# Designing a minibinder against a Pantoea LprI family protein

The target was a lysozyme inhibitor LprI family protein from Pantoea, or possibly one domain of it: MYGSQKKLGEQYAGIVVDTQRNWLKFRDGQCHLEAFAAKEGSNPYDFTTNLCIYRMDTERTAVLKLLPY

The starting design was an 84-residue minibinder: NPKLDALEAQVKREQQEMVDALRNAGIPERYVPVVQGIAEAILVTVELLRPAEKRITEEELDADIAQLKRDLQGAPNFARIALQ

Backbone model:
């Protein structure tokens, strides 16, 4: 799977990394929105945030596995 | 890259340790995938970074690693909260 990134060249690899970094920022923002009603650092905040991270990470991993890299 | 190798080893080790701890504490099995899913996403990101390391600075790599370690630390907190 990840060997395909070398096959497509270093330009492709750079785009994938940049996209993943941007996606992580998006994920953090989305999970902050979902946990917004709870106090930051509280147990309800952390519980909601981690479930959101799990959901979004699982979906993202499936998408990344489909990339030609 | 030794920094990515170290992170990969840490994630694999800590993933198994966290799963074992959840099972030993009696946490419902439906929560084990939370730890496994977060750990898998980190490992996929590490593999994306390896071929791109010439295109990123050492400071960017350190920042990426720090972010991934923060994600890893969230899984134990979730487990502890779920017990309450």
């Amino acid at each position: 799977m990840y060997g395909s990134q070398k096959k497509l060249g270093e330009q492709y690899a750079g785009i994938v990394v940049d996209t993943q970094r941007n996606w992580l920022k998006f994920r953090d923002g989305q999970c902050h929105l979902e946990a917004f009603a709870a106090k930051e650092g509280s147990n309800p905040y952390d519980f909601t945030t981690n479930l959101c991270i799990y959901r979004m990470d699982t979906e993202r991993t499936a998408v990344l596995k489909l990339l030609p890299y | 890259n030794p920094k990515l190798d170290a992170l990969e080893a840490q994630v694999k080790r800590e993933q198994q340790e966290m799963v074992d701890a959840l099972r030993n504490a009696g946490i419902p099995e439906r929560y084990v995938p939370v730890v496994q899913g977060i750990a898998e996403a980190i490992l996929v990101t590490v593999e994306l970074l390896r071929p791109a390391e010439k295109r990123i600075t050492e400071e960017e790599l350190d920042a990426d690693i720090a972010q991934l370690k923060r994600d890893l630390q969230g899984a134990p907190n979730f487990a502890r909260i779920a017990l309450q």

The site lay almost entirely on target helices. It offered nonpolar surface around Val16, Val17 and the terminal Tyr69, and again around Phe47, Ile53 and Tyr54, alongside polar and charged residues such as Glu10, Gln20, Arg27, Asn50 and Asp57. The starting design, which served as the first running best, could not be placed reliably on the target. All structures and binding effects here are predictions, not experimental findings.

Design 1. Changing binder glutamate 40 to tyrosine, in helix 2, was predicted to leave a weaker binder. The substitution traded a negative charge for an aromatic ring, but neither version had a dependable placement, so contacts could not explain the decline. Glu40 stayed.

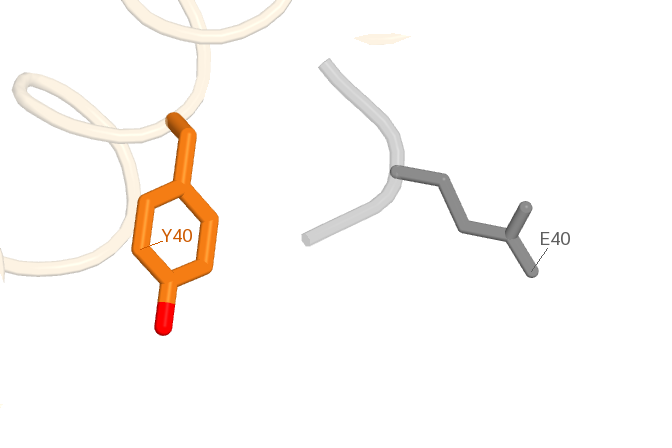
Glutamate 40 to tyrosine, with the old binder laid onto the new pose: old side chain gray, new one orange, and no target residue (blue in other close-ups) near enough to draw. Each close-up shows one of several predicted models, with close polar atoms joined by dashes; the text goes by what most predictions agree on, which may be fewer bonds.

Design 2. With proline 33 changed to lysine in helix 2, the binder's modelled hold tightened. The binder could now be placed, although Lys33 only grazed target Tyr54. Proline lacks the backbone NH used in helical hydrogen bonds, so the benefit may have come from a better-formed helix. This became the running best.

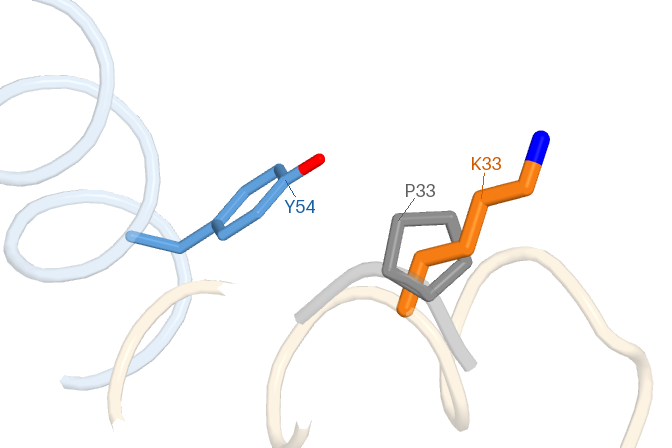
Proline 33 to lysine, beside target Tyr54.

Design 3. For proline 51 to alanine with arginine 55 to methionine, both in helix 2, the computed change in binding was a large increase. Pro51 had rested on target Ala13, whereas Ala51 met target Tyr69. Arg55 had packed against target Glu10 and Gln11 and hydrogen-bonded to the Glu10 backbone; Met55 gave up the bond but extended the packing to target Gly14. Binder Leu48 and Ile56 gained contact with target Val17 as binder Ala52 lost it, and binder Lys54 reached target Glu10. The helix end plausibly sat better, though neither substitution could be credited alone. Both were carried forward.

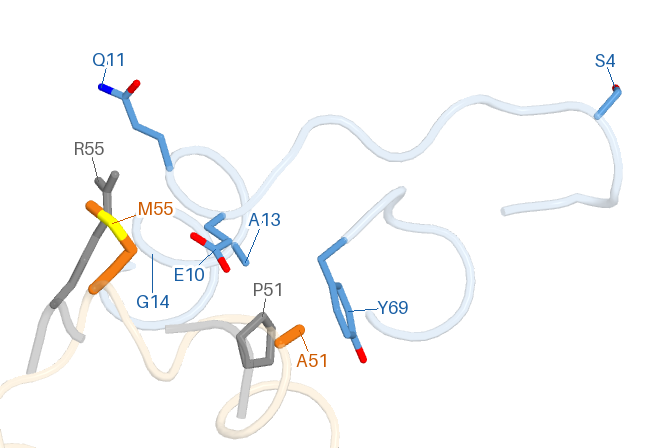
Arginine 55 to methionine and proline 51 to alanine, with target Glu10, Gln11, Ala13, Gly14 and Tyr69.

Design 4. The prediction for alanine 52 to tyrosine in helix 2, with phenylalanine 78 to leucine in helix 3, was that binding fell sharply. Ala52 had sat against target Ala13, and Phe78 against target Phe47, Asn50 and Leu51. Afterwards, the binder had no reliable placement. Tyrosine may have crowded a tight spot, leucine may have underfilled a broad one, or both. Neither was kept.

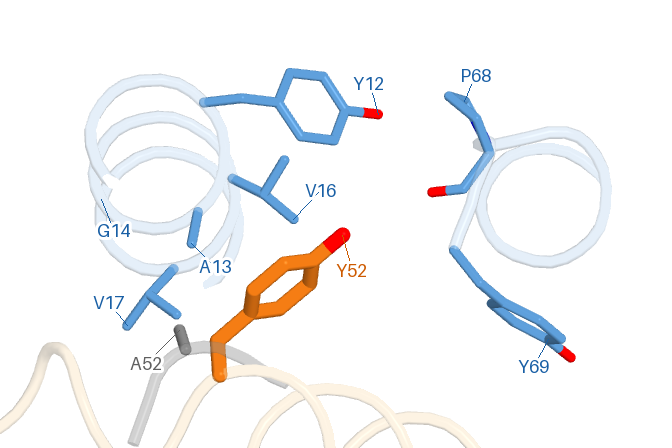
Alanine 52 to tyrosine, near target Ala13, Val16, Val17 and Tyr69.

Design 5. Leucine 48 to phenylalanine, in helix 2, was expected to weaken binding greatly. Leu48 had nestled among target Val16, Val17, Gln20 and Tyr69. The ring kept Val16 and Tyr69 but exchanged the others for target Leu64 and Leu67. Binder Ile38 also left target Tyr54, and binder Ile56 left target Val17, suggesting that the larger, flatter side chain displaced the helix. Leu48 stayed.

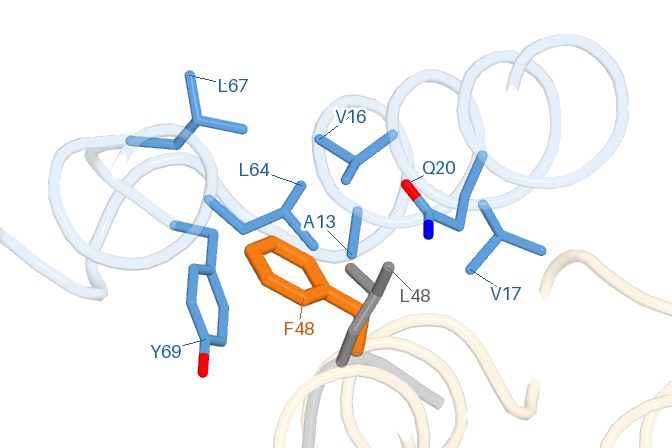
Leucine 48 to phenylalanine, among target Val16, Val17, Gln20, Leu64, Leu67 and Tyr69.

Design 6. Changing alanine 51 to valine, in helix 2, left a much weaker binder in the prediction. Either side chain contacted target Tyr69, but with valine, binder Leu48 shifted from target Val17 to Leu64, and binder Ala52 replaced Ile56 against that Val17. Valine branches close to the backbone and suits helices less well than alanine, which may have disturbed its neighbors' fit. Ala51 was retained.

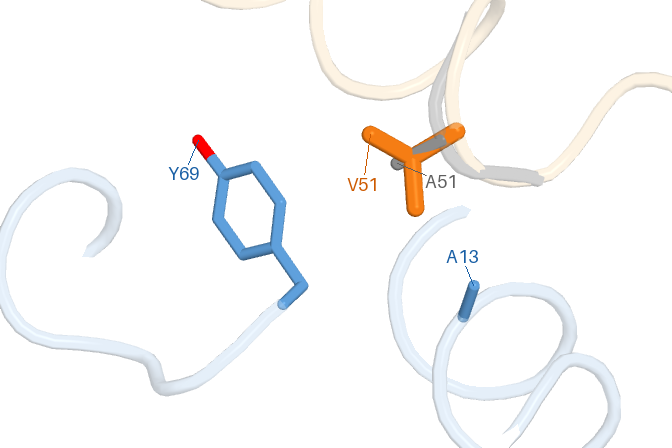
Alanine 51 to valine, with target Ala13 and Tyr69.

Design 7. With leucine 48 changed to lysine in helix 2 and aspartate 71 to tryptophan in helix 3, the modelled hold loosened greatly. Lys48 touched target Val16 and Leu64 and hydrogen-bonded to the target Tyr69 backbone, but lost leucine's contact with Val17 and Gln20. Trp71 spread over target Trp23, Leu24, Arg27 and Asp57 and hydrogen-bonded to Asp57, at the cost of a salt bridge to Arg27. Binder Ile38, Val44 and Ala51 also lost packing. A charge in a nonpolar patch or the missing salt bridge could have outweighed the new contacts. Both substitutions were dropped.

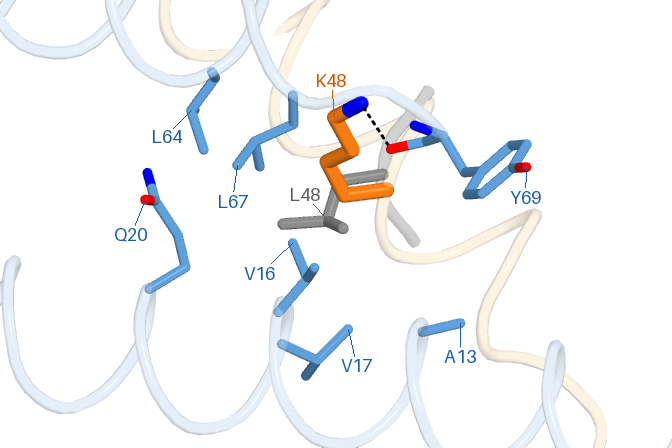
Leucine 48 to lysine, among target Val16, Val17, Gln20, Leu64 and Tyr69.

Design 8. For threonine 45 to histidine, in helix 2, the computed change in binding was an increase. Threonine had scarcely reached target Gln20, whereas histidine packed against it; the longer, still polar side chain probably filled a gap. Binder Ala52 took over from Ile56 at target Val17, and binder Asp71 came near the like-charged target Asp57. This became the running best.

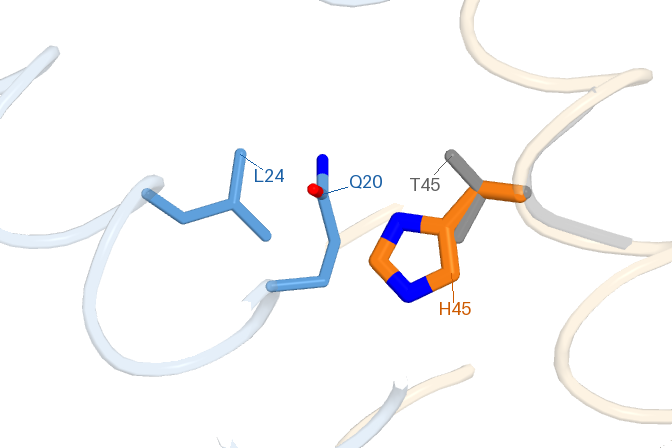
Threonine 45 to histidine, beside target Gln20 and Leu24.

Design 9. The prediction for glutamate 60 to glutamine, in helix 3, was that binding stayed roughly flat. Both side chains only brushed target Arg21, so the negative charge apparently contributed little there. The running best kept Glu60.

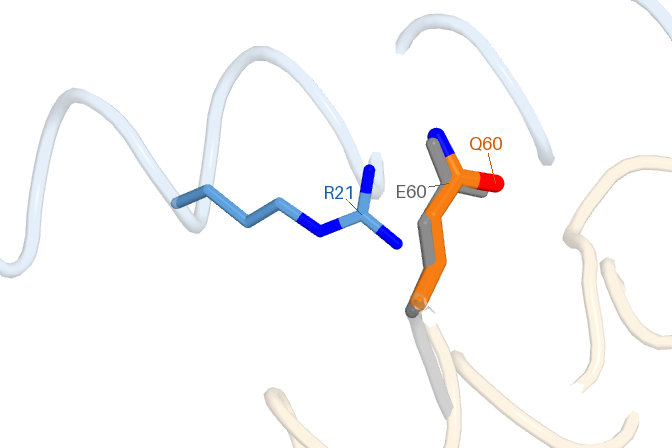
Glutamate 60 to glutamine, near target Arg21.

Design 10. Isoleucine 38 to threonine with alanine 41 to glutamine, both in helix 2, was expected to weaken binding greatly. Ile38 had packed against target Ile53 and Tyr54, while the smaller, more polar threonine only skimmed target Ile53 and Asp57. Gln41 contacted that Asp57, as alanine had. Binder Lys33 gained packing on target Tyr54, but binder Val44 left target Thr61, and binder Gly74 lost its backbone hydrogen bond to target Asn50. Lost nonpolar packing was a plausible cause, though the substitutions were not separated. Neither was kept.

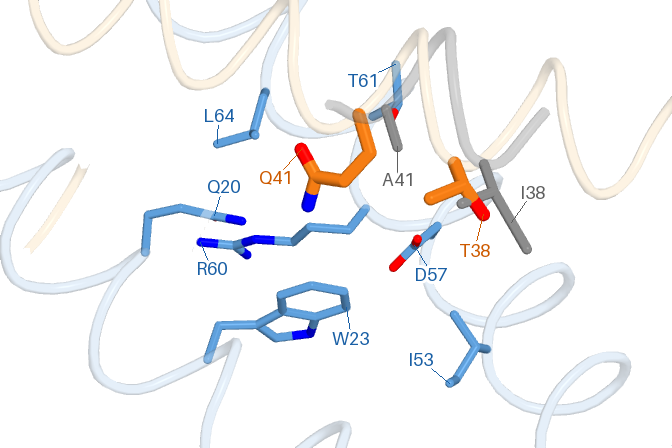
Alanine 41 to glutamine and isoleucine 38 to threonine, with target Ile53, Asp57 and Thr61.

Design 11. Changing glutamine 84 to leucine, in the terminal loop, left a binder predicted to be about equally good. Gln84 had hydrogen-bonded to target Asn43, and leucine found no lasting partner. A bond at a chain end, competing with water, may have been worth little. Gln84 stayed.

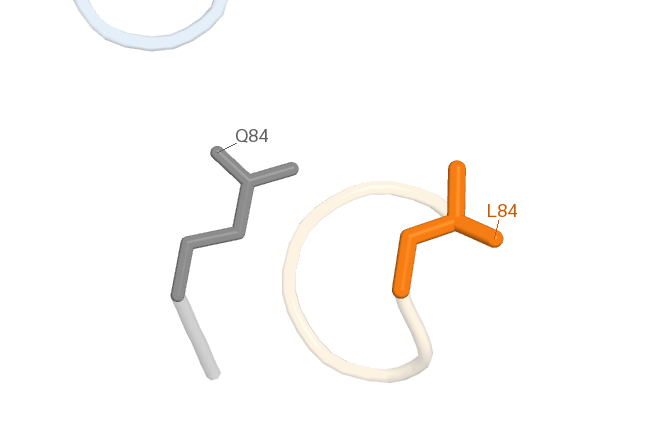
Glutamine 84 to leucine, with the old binder laid onto the new pose and no target residue near enough to draw.

Design 12. With lysine 33 changed to tyrosine in helix 2 and aspartate 71 to valine in helix 3, the modelled hold loosened greatly. Tyr33, like lysine, hardly touched target Tyr54. Val71 removed the like-charge pairing with target Asp57 but also the salt bridge to target Arg27, and binder Gly74 lost its bond to target Asn50. Together with design 7, this suggested that the salt bridge mattered, although Asp71 had not been changed alone. The running best stood.

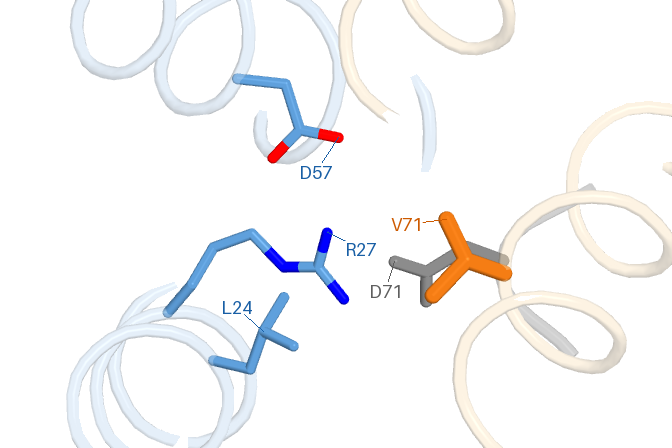
Aspartate 71 to valine, with target Leu24, Arg27 and Asp57.

Design 13. For binder lysine 54 to tyrosine, in helix 2, the computed change in binding was a large decrease. Lysine had lain against target Glu10, which the ring only grazed. Binder Leu48 slipped from target Val17 and Tyr69 toward Leu64, and binder Val44 left target Thr61. New contacts from binder His45 to target Leu24 and binder Asn77 to target Asp46 did not compensate. The bulky ring may have shifted the helix, and it was not kept.

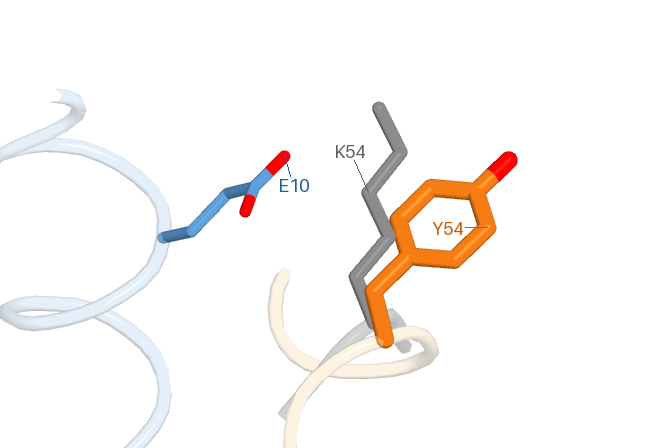
Binder lysine 54 to tyrosine, beside target Glu10.

Design 14. The prediction for lysine 54 to glycine in helix 2, with proline 76 to arginine in helix 3, was that binding went up. Gly54 replaced side-chain packing on target Glu10 with a hydrogen bond from its own backbone, while binder Ala52 lost target Val17. Neither residue at binder position 76 made a persistent target contact. Glycine may have allowed a closer approach, or removing proline may have steadied helix 3. Both substitutions entered the running best.

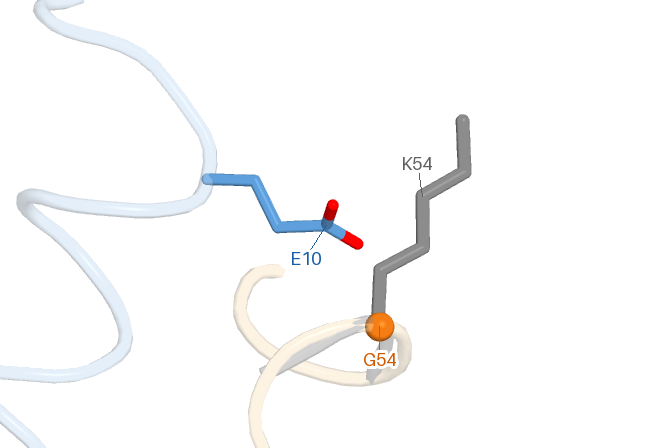
Lysine 54 to glycine, beside target Glu10.

Design 15. Glutamate 40 to aspartate, in helix 2, was expected to leave binding about unchanged. The shorter acid lost the salt bridge to target Lys65, while binder Ile38 gained contact with target Asn50. The bridge was perhaps minor, or its loss was offset. Glu40 stayed.

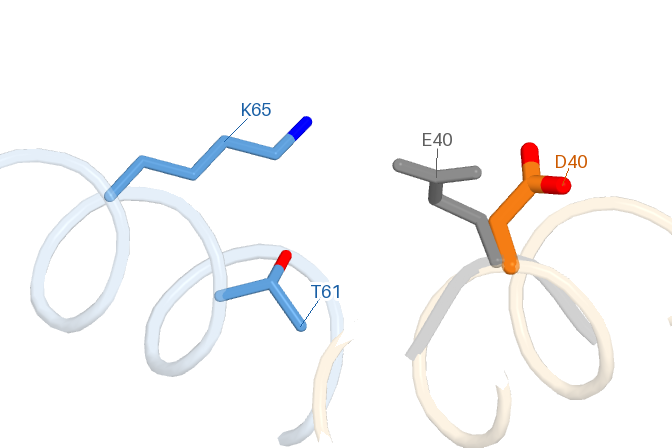
Glutamate 40 to aspartate, near target Thr61 and Lys65.

Design 16. Changing alanine 41 to histidine, in helix 2, left a binder of similar predicted strength. Alanine had touched target Asp57; histidine hydrogen-bonded to target Gln20 and Asp57 and packed against target Trp23, Asp57, Arg60 and Thr61. Binder Val44, however, lost that Thr61 contact. This loss and the cost of stripping water from polar groups may have cancelled the gains. Ala41 was retained.

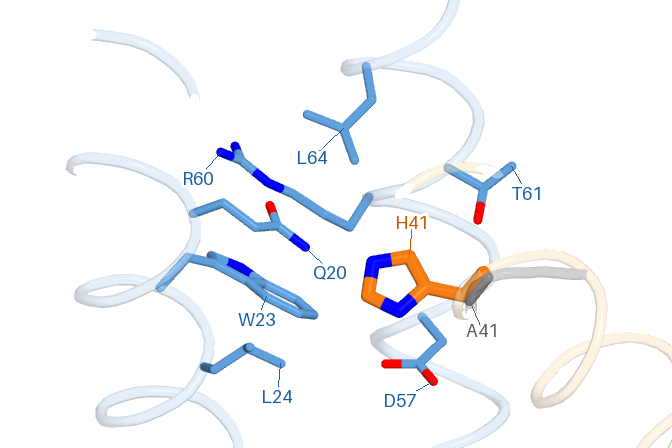
Alanine 41 to histidine, among target Gln20, Trp23, Asp57, Arg60 and Thr61.

Design 17. With glycine 74 changed to asparagine and alanine 82 to tyrosine, both in helix 3, the modelled hold stayed about the same. Asn74 kept the backbone bond to target Asn50 and added packing on target Ile53. Tyr82 brushed target Phe47, where alanine had made no stable contact. Binder Val34 and Ile38 gained target Asn50, but binder Phe78 lost target Leu51 and binder Arg80 lost its bond to target Asn43. The changes seemed to balance, and neither substitution was kept.

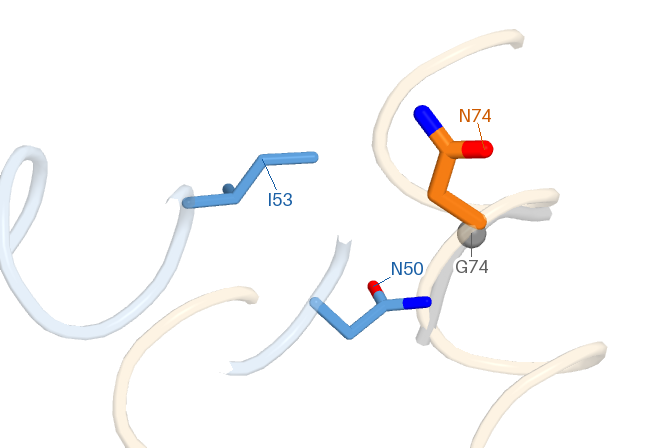
Glycine 74 to asparagine, with target Asn50 and Ile53.

The overall best was design 14, which had a confidently modelled interface and was predicted to bind far better than the start. It carried proline 33 to lysine, threonine 45 to histidine, proline 51 to alanine, lysine 54 to glycine, arginine 55 to methionine and proline 76 to arginine.

Its sequence was: NPKLDALEAQVKREQQEMVDALRNAGIPERYVKVVQGIAEAILVHVELLRAAEGMITEEELDADIAQLKRDLQGARNFARIALQ

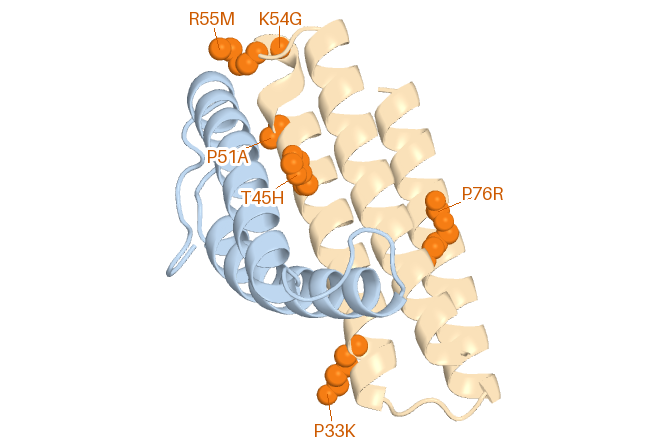
The final complex, with the target pale blue, the binder pale orange and side chains that differ from the start as orange spheres.

Against this target, the predictions favored a closely fitted binder helix 2 with aliphatic anchors: Leu48 among target Val16, Val17, Gln20 and Tyr69, and Ile38 against target Ile53 and Tyr54. Around them, they favored histidine at 45 to reach target Gln20, small residues at 51, 52 and 54, and methionine at 55 along target Glu10 and Gln11. Binder helix 3 supplied acidic Asp71 for target Arg27, a backbone bond from position 74 to target Asn50, and aromatic Phe78 for target Phe47 and Leu51. Several of these preferences rested on paired substitutions and remained tentative.

The predictions argued against helical prolines, aromatic or charged replacements for binder Leu48, valine at 51, tyrosine at 52 or 54, and changes that drew position 48 away from target Val17. Extra contacts at binder positions 41 and 74 brought no clear predicted gain, so preserving the fit of the anchors appeared to matter more than adding contacts.